Side-chain substitutions in a minibinder against a 4'-phosphopantetheinyl transferase

The target was a 4'-phosphopantetheinyl transferase superfamily protein from Micrococcales.

Target sequence: MTGQEENVLGMGTWMTLLGYTEFYADGILSALFEKASREVDVGIQYLLKKEANKAYNTWLARKEALAGVFGVRITELSSWARLDAAIWVRNGIAHGSGGLTRMQKAQEAGKAILVGVPLNEGRLVLSAMSVATCADVCCEFVEELDLATRKELSQS

Starting binder sequence: MRERERERERRREFPPISLEEFREFFRAIRKAAKKSKSRGNRFIIEVAALIALFRDKFRRRYR

Computed backbone of the complex, before any changes:
Amino acid sequence: MTGQEENVLGMGTWMTLLGYTEFYADGILSALFEKASREVDVGIQYLLKKEANKAYNTWLARKEALAGVFGVRITELSSWARLDAAIWVRNGIAHGSGGLTRMQKAQEAGKAILVGVPLNEGRLVLSAMSVATCADVCCEFVEELDLATRKELSQS
Amino acid sequence: MRERERERERRREFPPISLEEFREFFRAIRKAAKKSKSRGNRFIIEVAALIALFRDKFRRRYR
């Protein structure tokens, strides 16, 4: 297996891990919105559905919905800085095939370090250890998100 | 009509794939990646298999 093949598969795995993390977060949001909808009139249910549909599109929208509607500030979770850095790496993968944008280059030292992804001549280099780090960050985040929303989702 | 209410009741459940199943998936990927580092290129085989199994579970549970 060549280093290029490992890097390409590492990038695909990174995208997949974050995709499933996003799906988990969207599941939490869906459950929160459904619970809130059971407690209000039909007109408000319609408005909540519209807000829910906006919340699934970006991490900014997820953050705003969780904090603004449900009081859950995911930026305060201990895993958030590393998850945010993992999302930053995903953007380099998705938009530059591993090359960094101008804005990312201004931030590269801090974010790359947080998730253990080295740069070689301005390009992200993903390895088996990079994948292990991403999986760990994703696992920590879903655990912390579950704990942070558990009271709101309980049946009591 | 009760179709909307029944649809909402089905949706109110947490995703068909549980937190525990997500945790197990993420931890299995981490473990396989660490073993692949120490054992050459097994990363490709083990991680791809784990992703394929989880993707199949995902598709069955959501279709």

All structures and effects on binding described here were computed predictions, plausible estimates rather than measurements.

1. The first variant carried methionine in place of the binder's Ile29, a helix 2 residue that lay against target Leu17 and Ala135. It ranked lower than the starting design, which remained the baseline. No reliable binding pose emerged, but the compact, branched isoleucine may have fitted this hydrophobic patch better than a long, flexible chain.

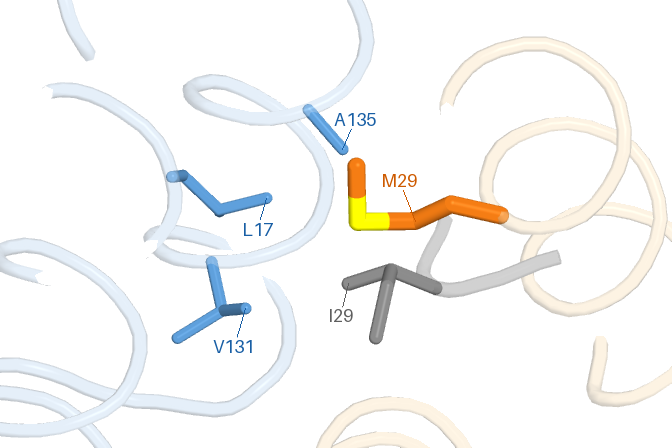
Methionine (orange) in place of binder Ile29 (gray), with target Leu17, Val131 and Ala135 in blue. Only one of the repeated predictions is pictured each time, with dashes for its possible hydrogen bonds; only those that persist from model to model count as bonds in the text.

2. Tyrosine in place of Phe25 was paired with methionine in place of Ala33. Phe25 had touched target Tyr20, and Ala33 had faced target Ala128, Val131 and Ala132. Predicted affinity was far lower, and the binder could not be confidently placed. Methionine may have crowded closely apposed helices, although the added hydroxyl could also have been responsible.

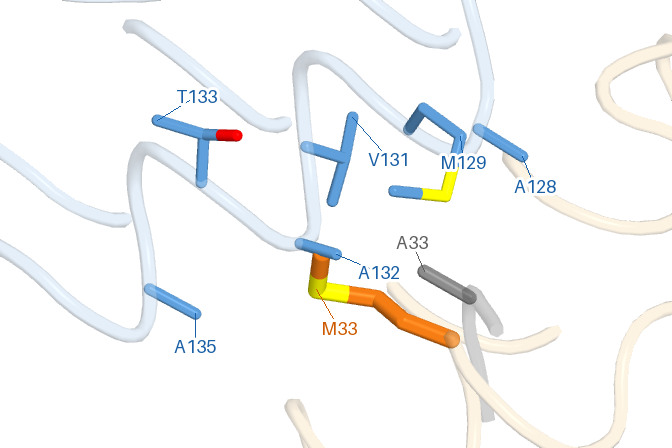
Methionine in place of Ala33, laid onto the earlier pose, near target Ala128, Val131 and Ala132.

3. Helix 3 received phenylalanine in place of Ile44, which had contacted target Met1 and Leu9. This variant was predicted to bind more tightly and became the baseline. The ring kept those partners and reached target Glu6, Gly10, Ser127, Ala128 and Val131, although binder Val47 lost its packing against target Thr13. The larger side chain probably filled space left by the target's small glycine and alanine.

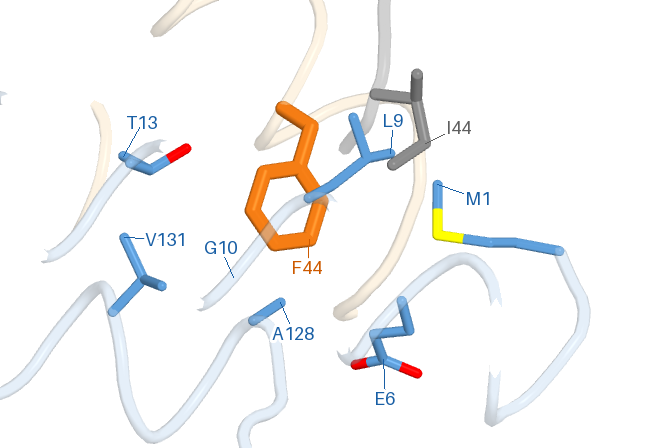
Phenylalanine in place of Ile44, among target Met1, Glu6, Leu9, Gly10, Ala128 and Val131.

4. Phenylalanine in place of Leu19 came with glycine in place of Ala33. Leu19 had rested on target Tyr24, Gly27 and Ile28, and Ala33 on target Ala132. The variant ranked higher, and both substitutions were kept. Phe19 extended the leucine's contacts to target Ala31, while Gly33 only grazed target Ala132. Broader hydrophobic coverage by the ring was a plausible cause, but neither substitution was tested alone.

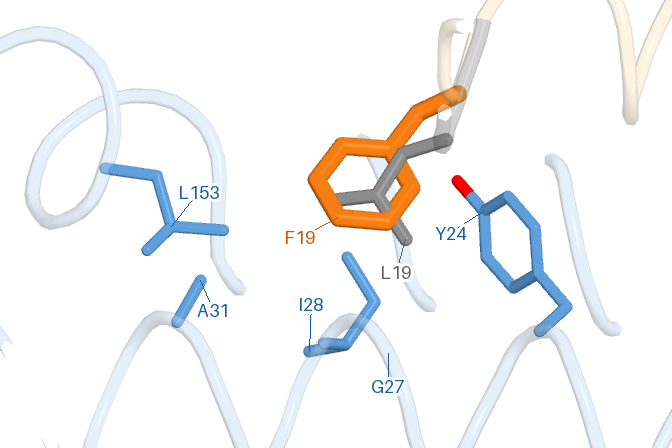
Phenylalanine in place of Leu19, beside target Tyr24, Gly27, Ile28 and Ala31.

5. This variant had lysine in place of both Glu9 and Phe25, and isoleucine in place of Phe43. Glu9 had lacked a steady partner, Phe25 had met target Tyr20, and Phe43 had covered target Ala128 and Val131. It was expected to be a much weaker binder and was set aside. With no dependable pose, the cause was uncertain, though a charge at the formerly aromatic position 25 may have disrupted packing.

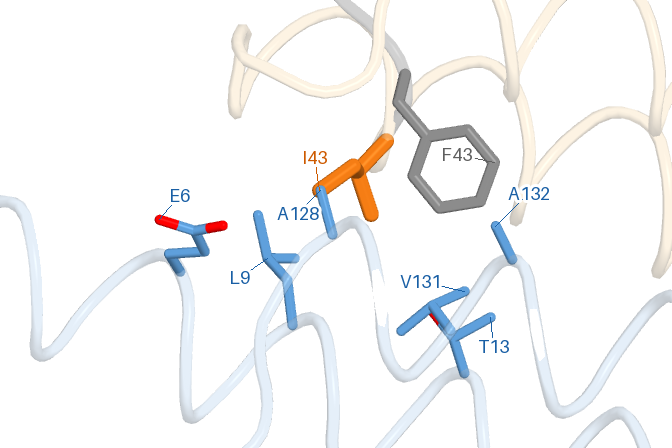
Isoleucine in place of Phe43, with target Leu9, Ala128 and Val131.

6. Helix 3 took proline in place of Gly40, isoleucine in place of Val47 and leucine in place of Arg55. The old residues had only brushed the target, Gly40 at Met1 and Ala128, Val47 at Thr13, and Arg55 at Tyr20. Predicted affinity was higher, making this the baseline. Pro40 settled against target Glu6 and Ala128, and binder Lys37 gained target Ala132, while Ile47 and Leu55 remained marginal. Proline may have added packing and stiffened the start of the helix, although its contribution was not isolated.

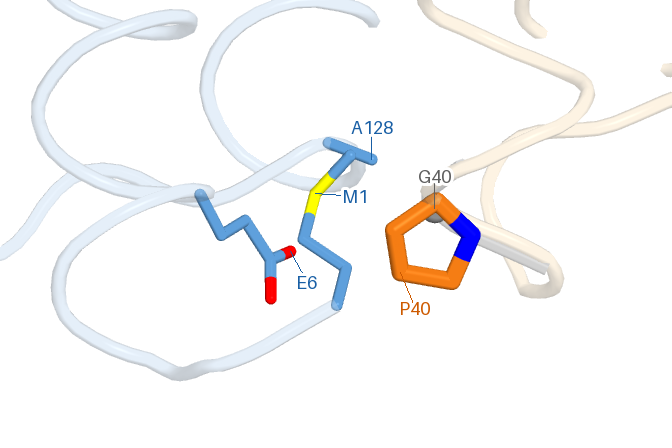
Proline in place of Gly40, near target Met1, Glu6 and Ala128.

7. Leucine in place of both Phe25 and Ile29 was combined with lysine in place of Arg30 and alanine in place of Ile47. Their respective target partners had been Tyr20; Leu17; Asp136 and Cys139; and, lightly, Thr13. The variant ranked far lower and was dropped. It gave no trustworthy pose; several modest changes in size and shape may together have spoiled the fit.

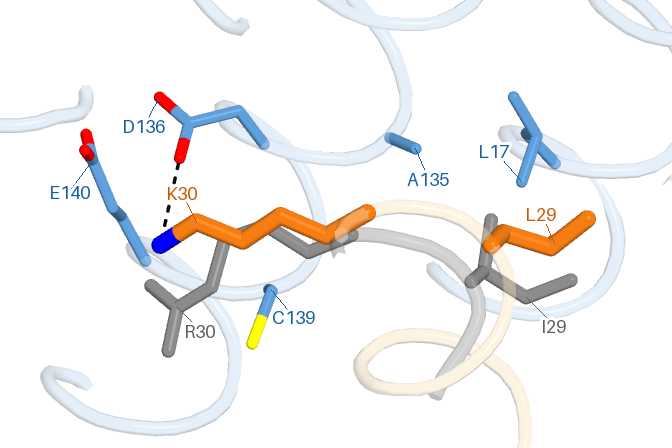
Lysine in place of Arg30 and leucine in place of Ile29, with target Leu17, Asp136 and Cys139.

8. The substitutions were serine in place of Phe19, asparagine in place of Arg23 and phenylalanine in place of Lys37. Phe19 had covered target Tyr24, Gly27, Ile28 and Ala31. Arg23 had hydrogen-bonded to target Tyr24 and formed a salt bridge with target Asp146, while the loop residue Lys37 had touched target Met129 and Ala132. This variant was predicted to bind much more weakly, so the baseline stood. In a shifted pose, Ser19 hydrogen-bonded to target Asp146 but lost most of the ring's contacts, Asn23 lacked arginine's polar links, and Phe37 retained only target Met129. The new hydrogen bond apparently could not repay these losses.

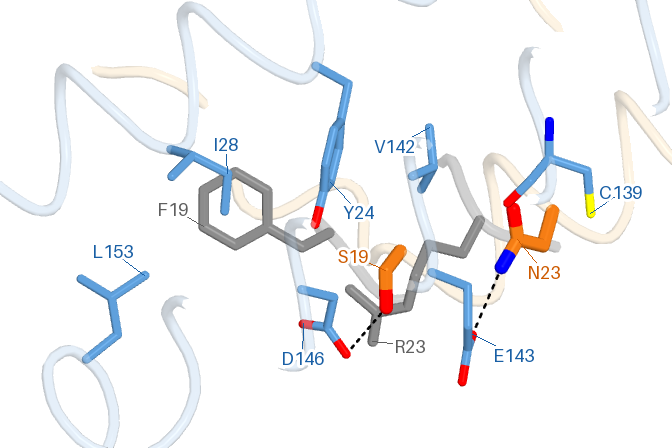
Asparagine in place of Arg23 and serine in place of Phe19, with target Tyr24, Ile28, Val142 and Asp146.

9. Glycine in place of both Pro15 and Ser38 accompanied leucine in place of Phe26 and arginine in place of Asn41. Phe26 had sat among target Tyr20, Thr21, Cys138, Cys139 and Val142; Pro15 had touched target Phe23, Asn41 target Met1, and Ser38 nothing steadily. Predicted affinity was much lower, and none was retained. The pose moved, with Leu26 keeping only target Val142, Gly15 losing contact and Arg41 staying on target Met1. Loss of the ring and more flexible loops could both have contributed.

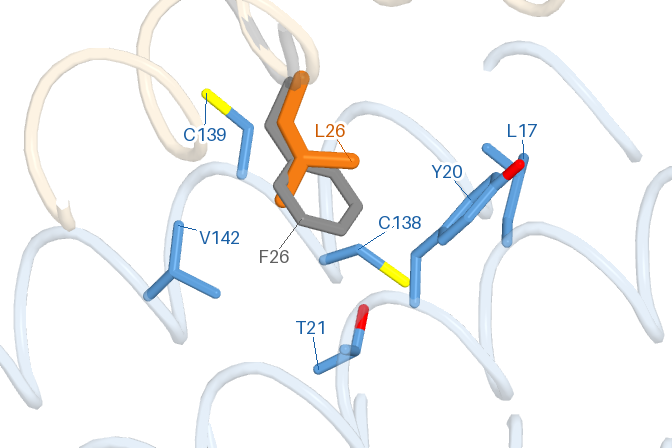
Leucine in place of Phe26, among target Tyr20, Thr21, Cys138, Cys139 and Val142.

10. The binder received lysine in place of Arg23, asparagine in place of Phe26 and arginine in place of Lys37. Arg23 had engaged target Tyr24, Val142, Glu143 and Asp146, Phe26 the pocket between target Tyr20 and Val142, and Lys37 target Met129 and Ala132. The result ranked far below the baseline and was discarded. No pose could be assigned with confidence, but a small polar amide seemed ill suited to that largely hydrophobic pocket.

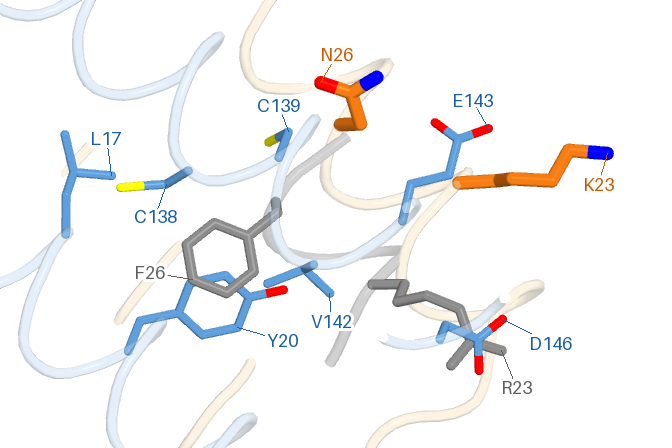
Asparagine in place of Phe26 and lysine in place of Arg23, with target Tyr20, Cys139, Val142 and Asp146.

11. Helix 1 carried phenylalanine in place of Arg10, which had made no steady target contact. Predicted affinity was essentially unchanged, and the baseline was kept. The ring lay against target Phe33, Glu34, Ser37, Leu48 and Lys49, while binder Phe58 lost target Phe23. The contacts did not clearly explain why this additional patch brought no benefit.

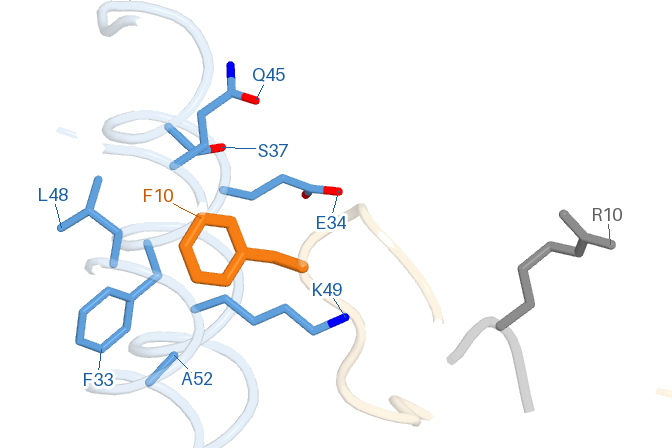
Phenylalanine in place of Arg10, with the old binder laid onto the new pose, near target Phe33, Glu34, Leu48 and Lys49.

12. Glutamate in place of Asn41 altered a helix 3 residue that had leaned on target Met1. The variant ranked about level with the baseline and was not adopted. Glu41 kept that contact and added a hydrogen bond to the same residue's backbone. Such a bond at a probably mobile chain end may have been worth little.

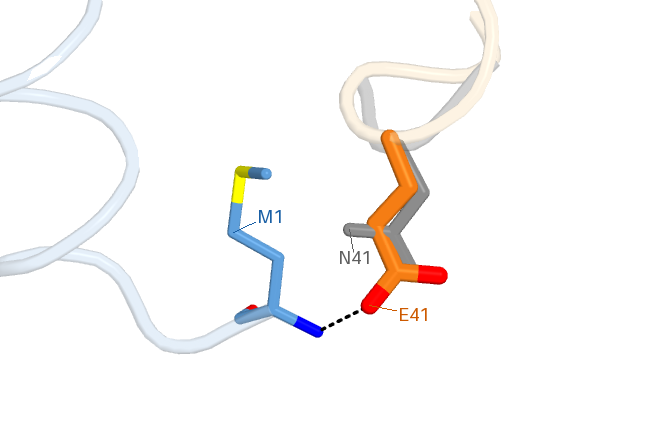
Glutamate in place of Asn41, beside target Met1.

13. Helix 2 took arginine in place of Lys34, a residue without a steady target partner. It was predicted to bind about as tightly as the baseline, which stayed. Arg34 formed a salt bridge with target Asp136, but the cost of removing water from both charges may have offset their attraction.

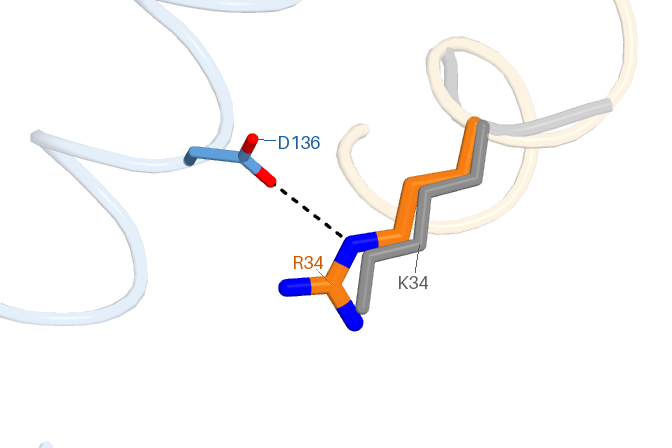
Arginine in place of Lys34, beside target Asp136.

14. Tyrosine in place of Arg23 was paired with alanine in place of Arg30. Arg23 had made polar links to target Tyr24 and Asp146, and Arg30 had lain along target Asp136 and Cys139. The variant was expected to be a comparable binder and was not carried forward. In a shifted pose, Tyr23 met target Cys139 and Glu143, and Ala30 met target Ala135 and Asp136. Binder Phe19 lost much of its patch, but binder Ile17 gained target Phe23, Tyr24 and Gly27, perhaps compensating.

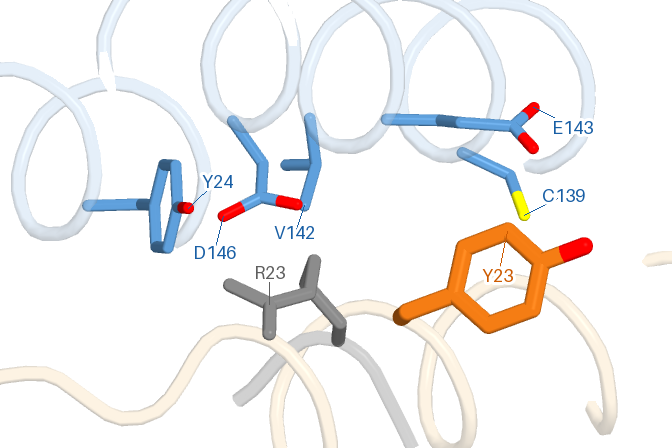
Tyrosine in place of Arg23, with target Tyr24, Cys139, Glu143 and Asp146.

15. This variant combined leucine in place of Phe26, valine in place of Ile29 and glutamate in place of Ala49. Phe26 had occupied the pocket between target Tyr20 and Val142, Ile29 had touched target Leu17, and Ala49 had lacked steady target contact. It ranked much lower, leaving the baseline intact. Leu26 held target Cys138, Cys139 and Val142 but no longer reached target Tyr20 or Thr21, while Val29 touched target Leu17 and Ala135. As in variant 9, leucine seemed too small to span the pocket, although the other substitutions may have contributed.

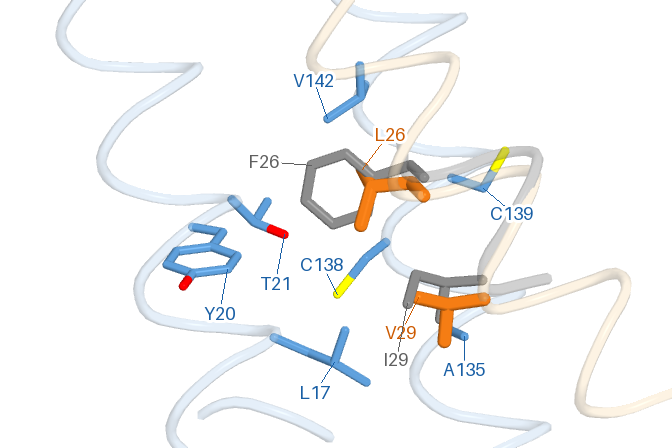
Leucine in place of Phe26 and valine in place of Ile29, with target Leu17, Tyr20, Ala135 and Val142.

16. Phenylalanine in place of Arg10, arginine in place of Lys34 and glutamate in place of Asn41 were joined by leucine in place of Phe43. Arg10 and Lys34 had lacked steady partners, Asn41 had touched target Met1, and Phe43 target Ala128 and Val131. The combination was predicted to bind more tightly and was adopted. Arg34 and Glu41 repeated their polar bonds to target Asp136 and Met1, Leu43 kept the ring's partners, and Phe10 made no steady contact. Since the first three substitutions had each been neutral alone, the gain may have come from Leu43 or from small effects acting together.

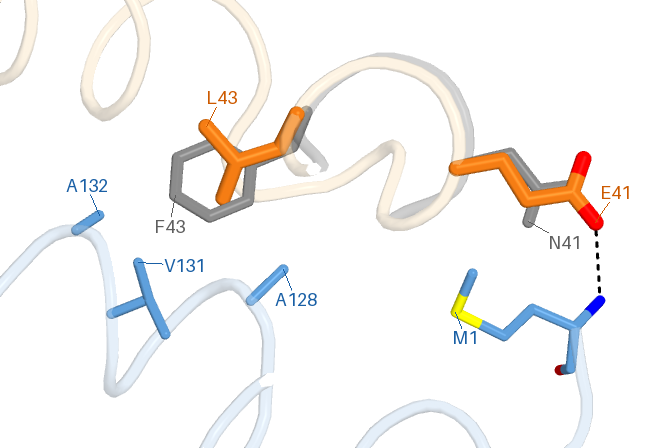
Leucine in place of Phe43 and glutamate in place of Asn41, with target Met1, Ala128 and Val131.

Variant 16 was the best design overall, ranking far higher than the start, with a confidently predicted interface.

Final binder sequence: MREREREREFRREFPPISFEEFREFFRAIRKAGRKSKSRPERLFIEIAALIALFLDKFRRRYR

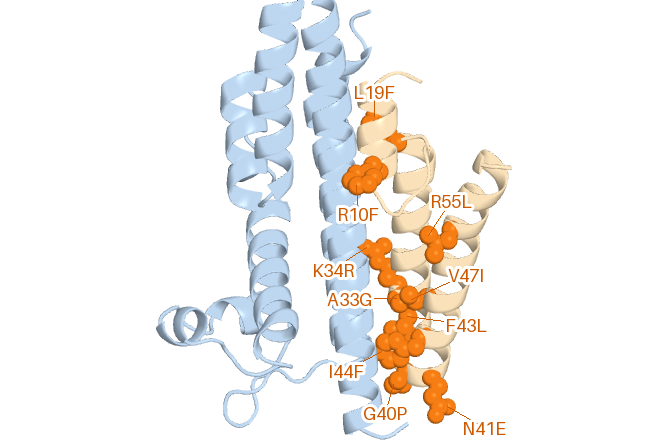
The final complex, with the target pale blue, the binder pale orange and side chains differing from the start as orange spheres.

The predictions favored a hydrophobic face on binder helices 2 and 3, built around aromatic rings: Phe19 on target Tyr24, Gly27, Ile28 and Ala31; Phe26 spanning target Tyr20, Thr21, Cys138, Cys139 and Val142; and Phe44 against target Met1, Leu9, Gly10 and Val131. Of these, only Phe44 was supported by a single substitution. Binder Phe22, Phe25 and Phe54 gathered around target Tyr20, branched Ile29 suited target Leu17 and Ala135, and nonpolar Pro40 and Leu43 covered target Ala128. Binder arginines at 23, 27, 30 and 34 faced the target's acidic Asp136, Glu143 and Asp146, although those at 23 and 30 were replaceable together, and single added polar bonds changed little. The predictions disfavored methionine at binder position 29 and, on evidence from combined substitutions only, a bulky residue at 33, small polar residues at 19 and 23, and the loss of phenylalanine at 25 or 26.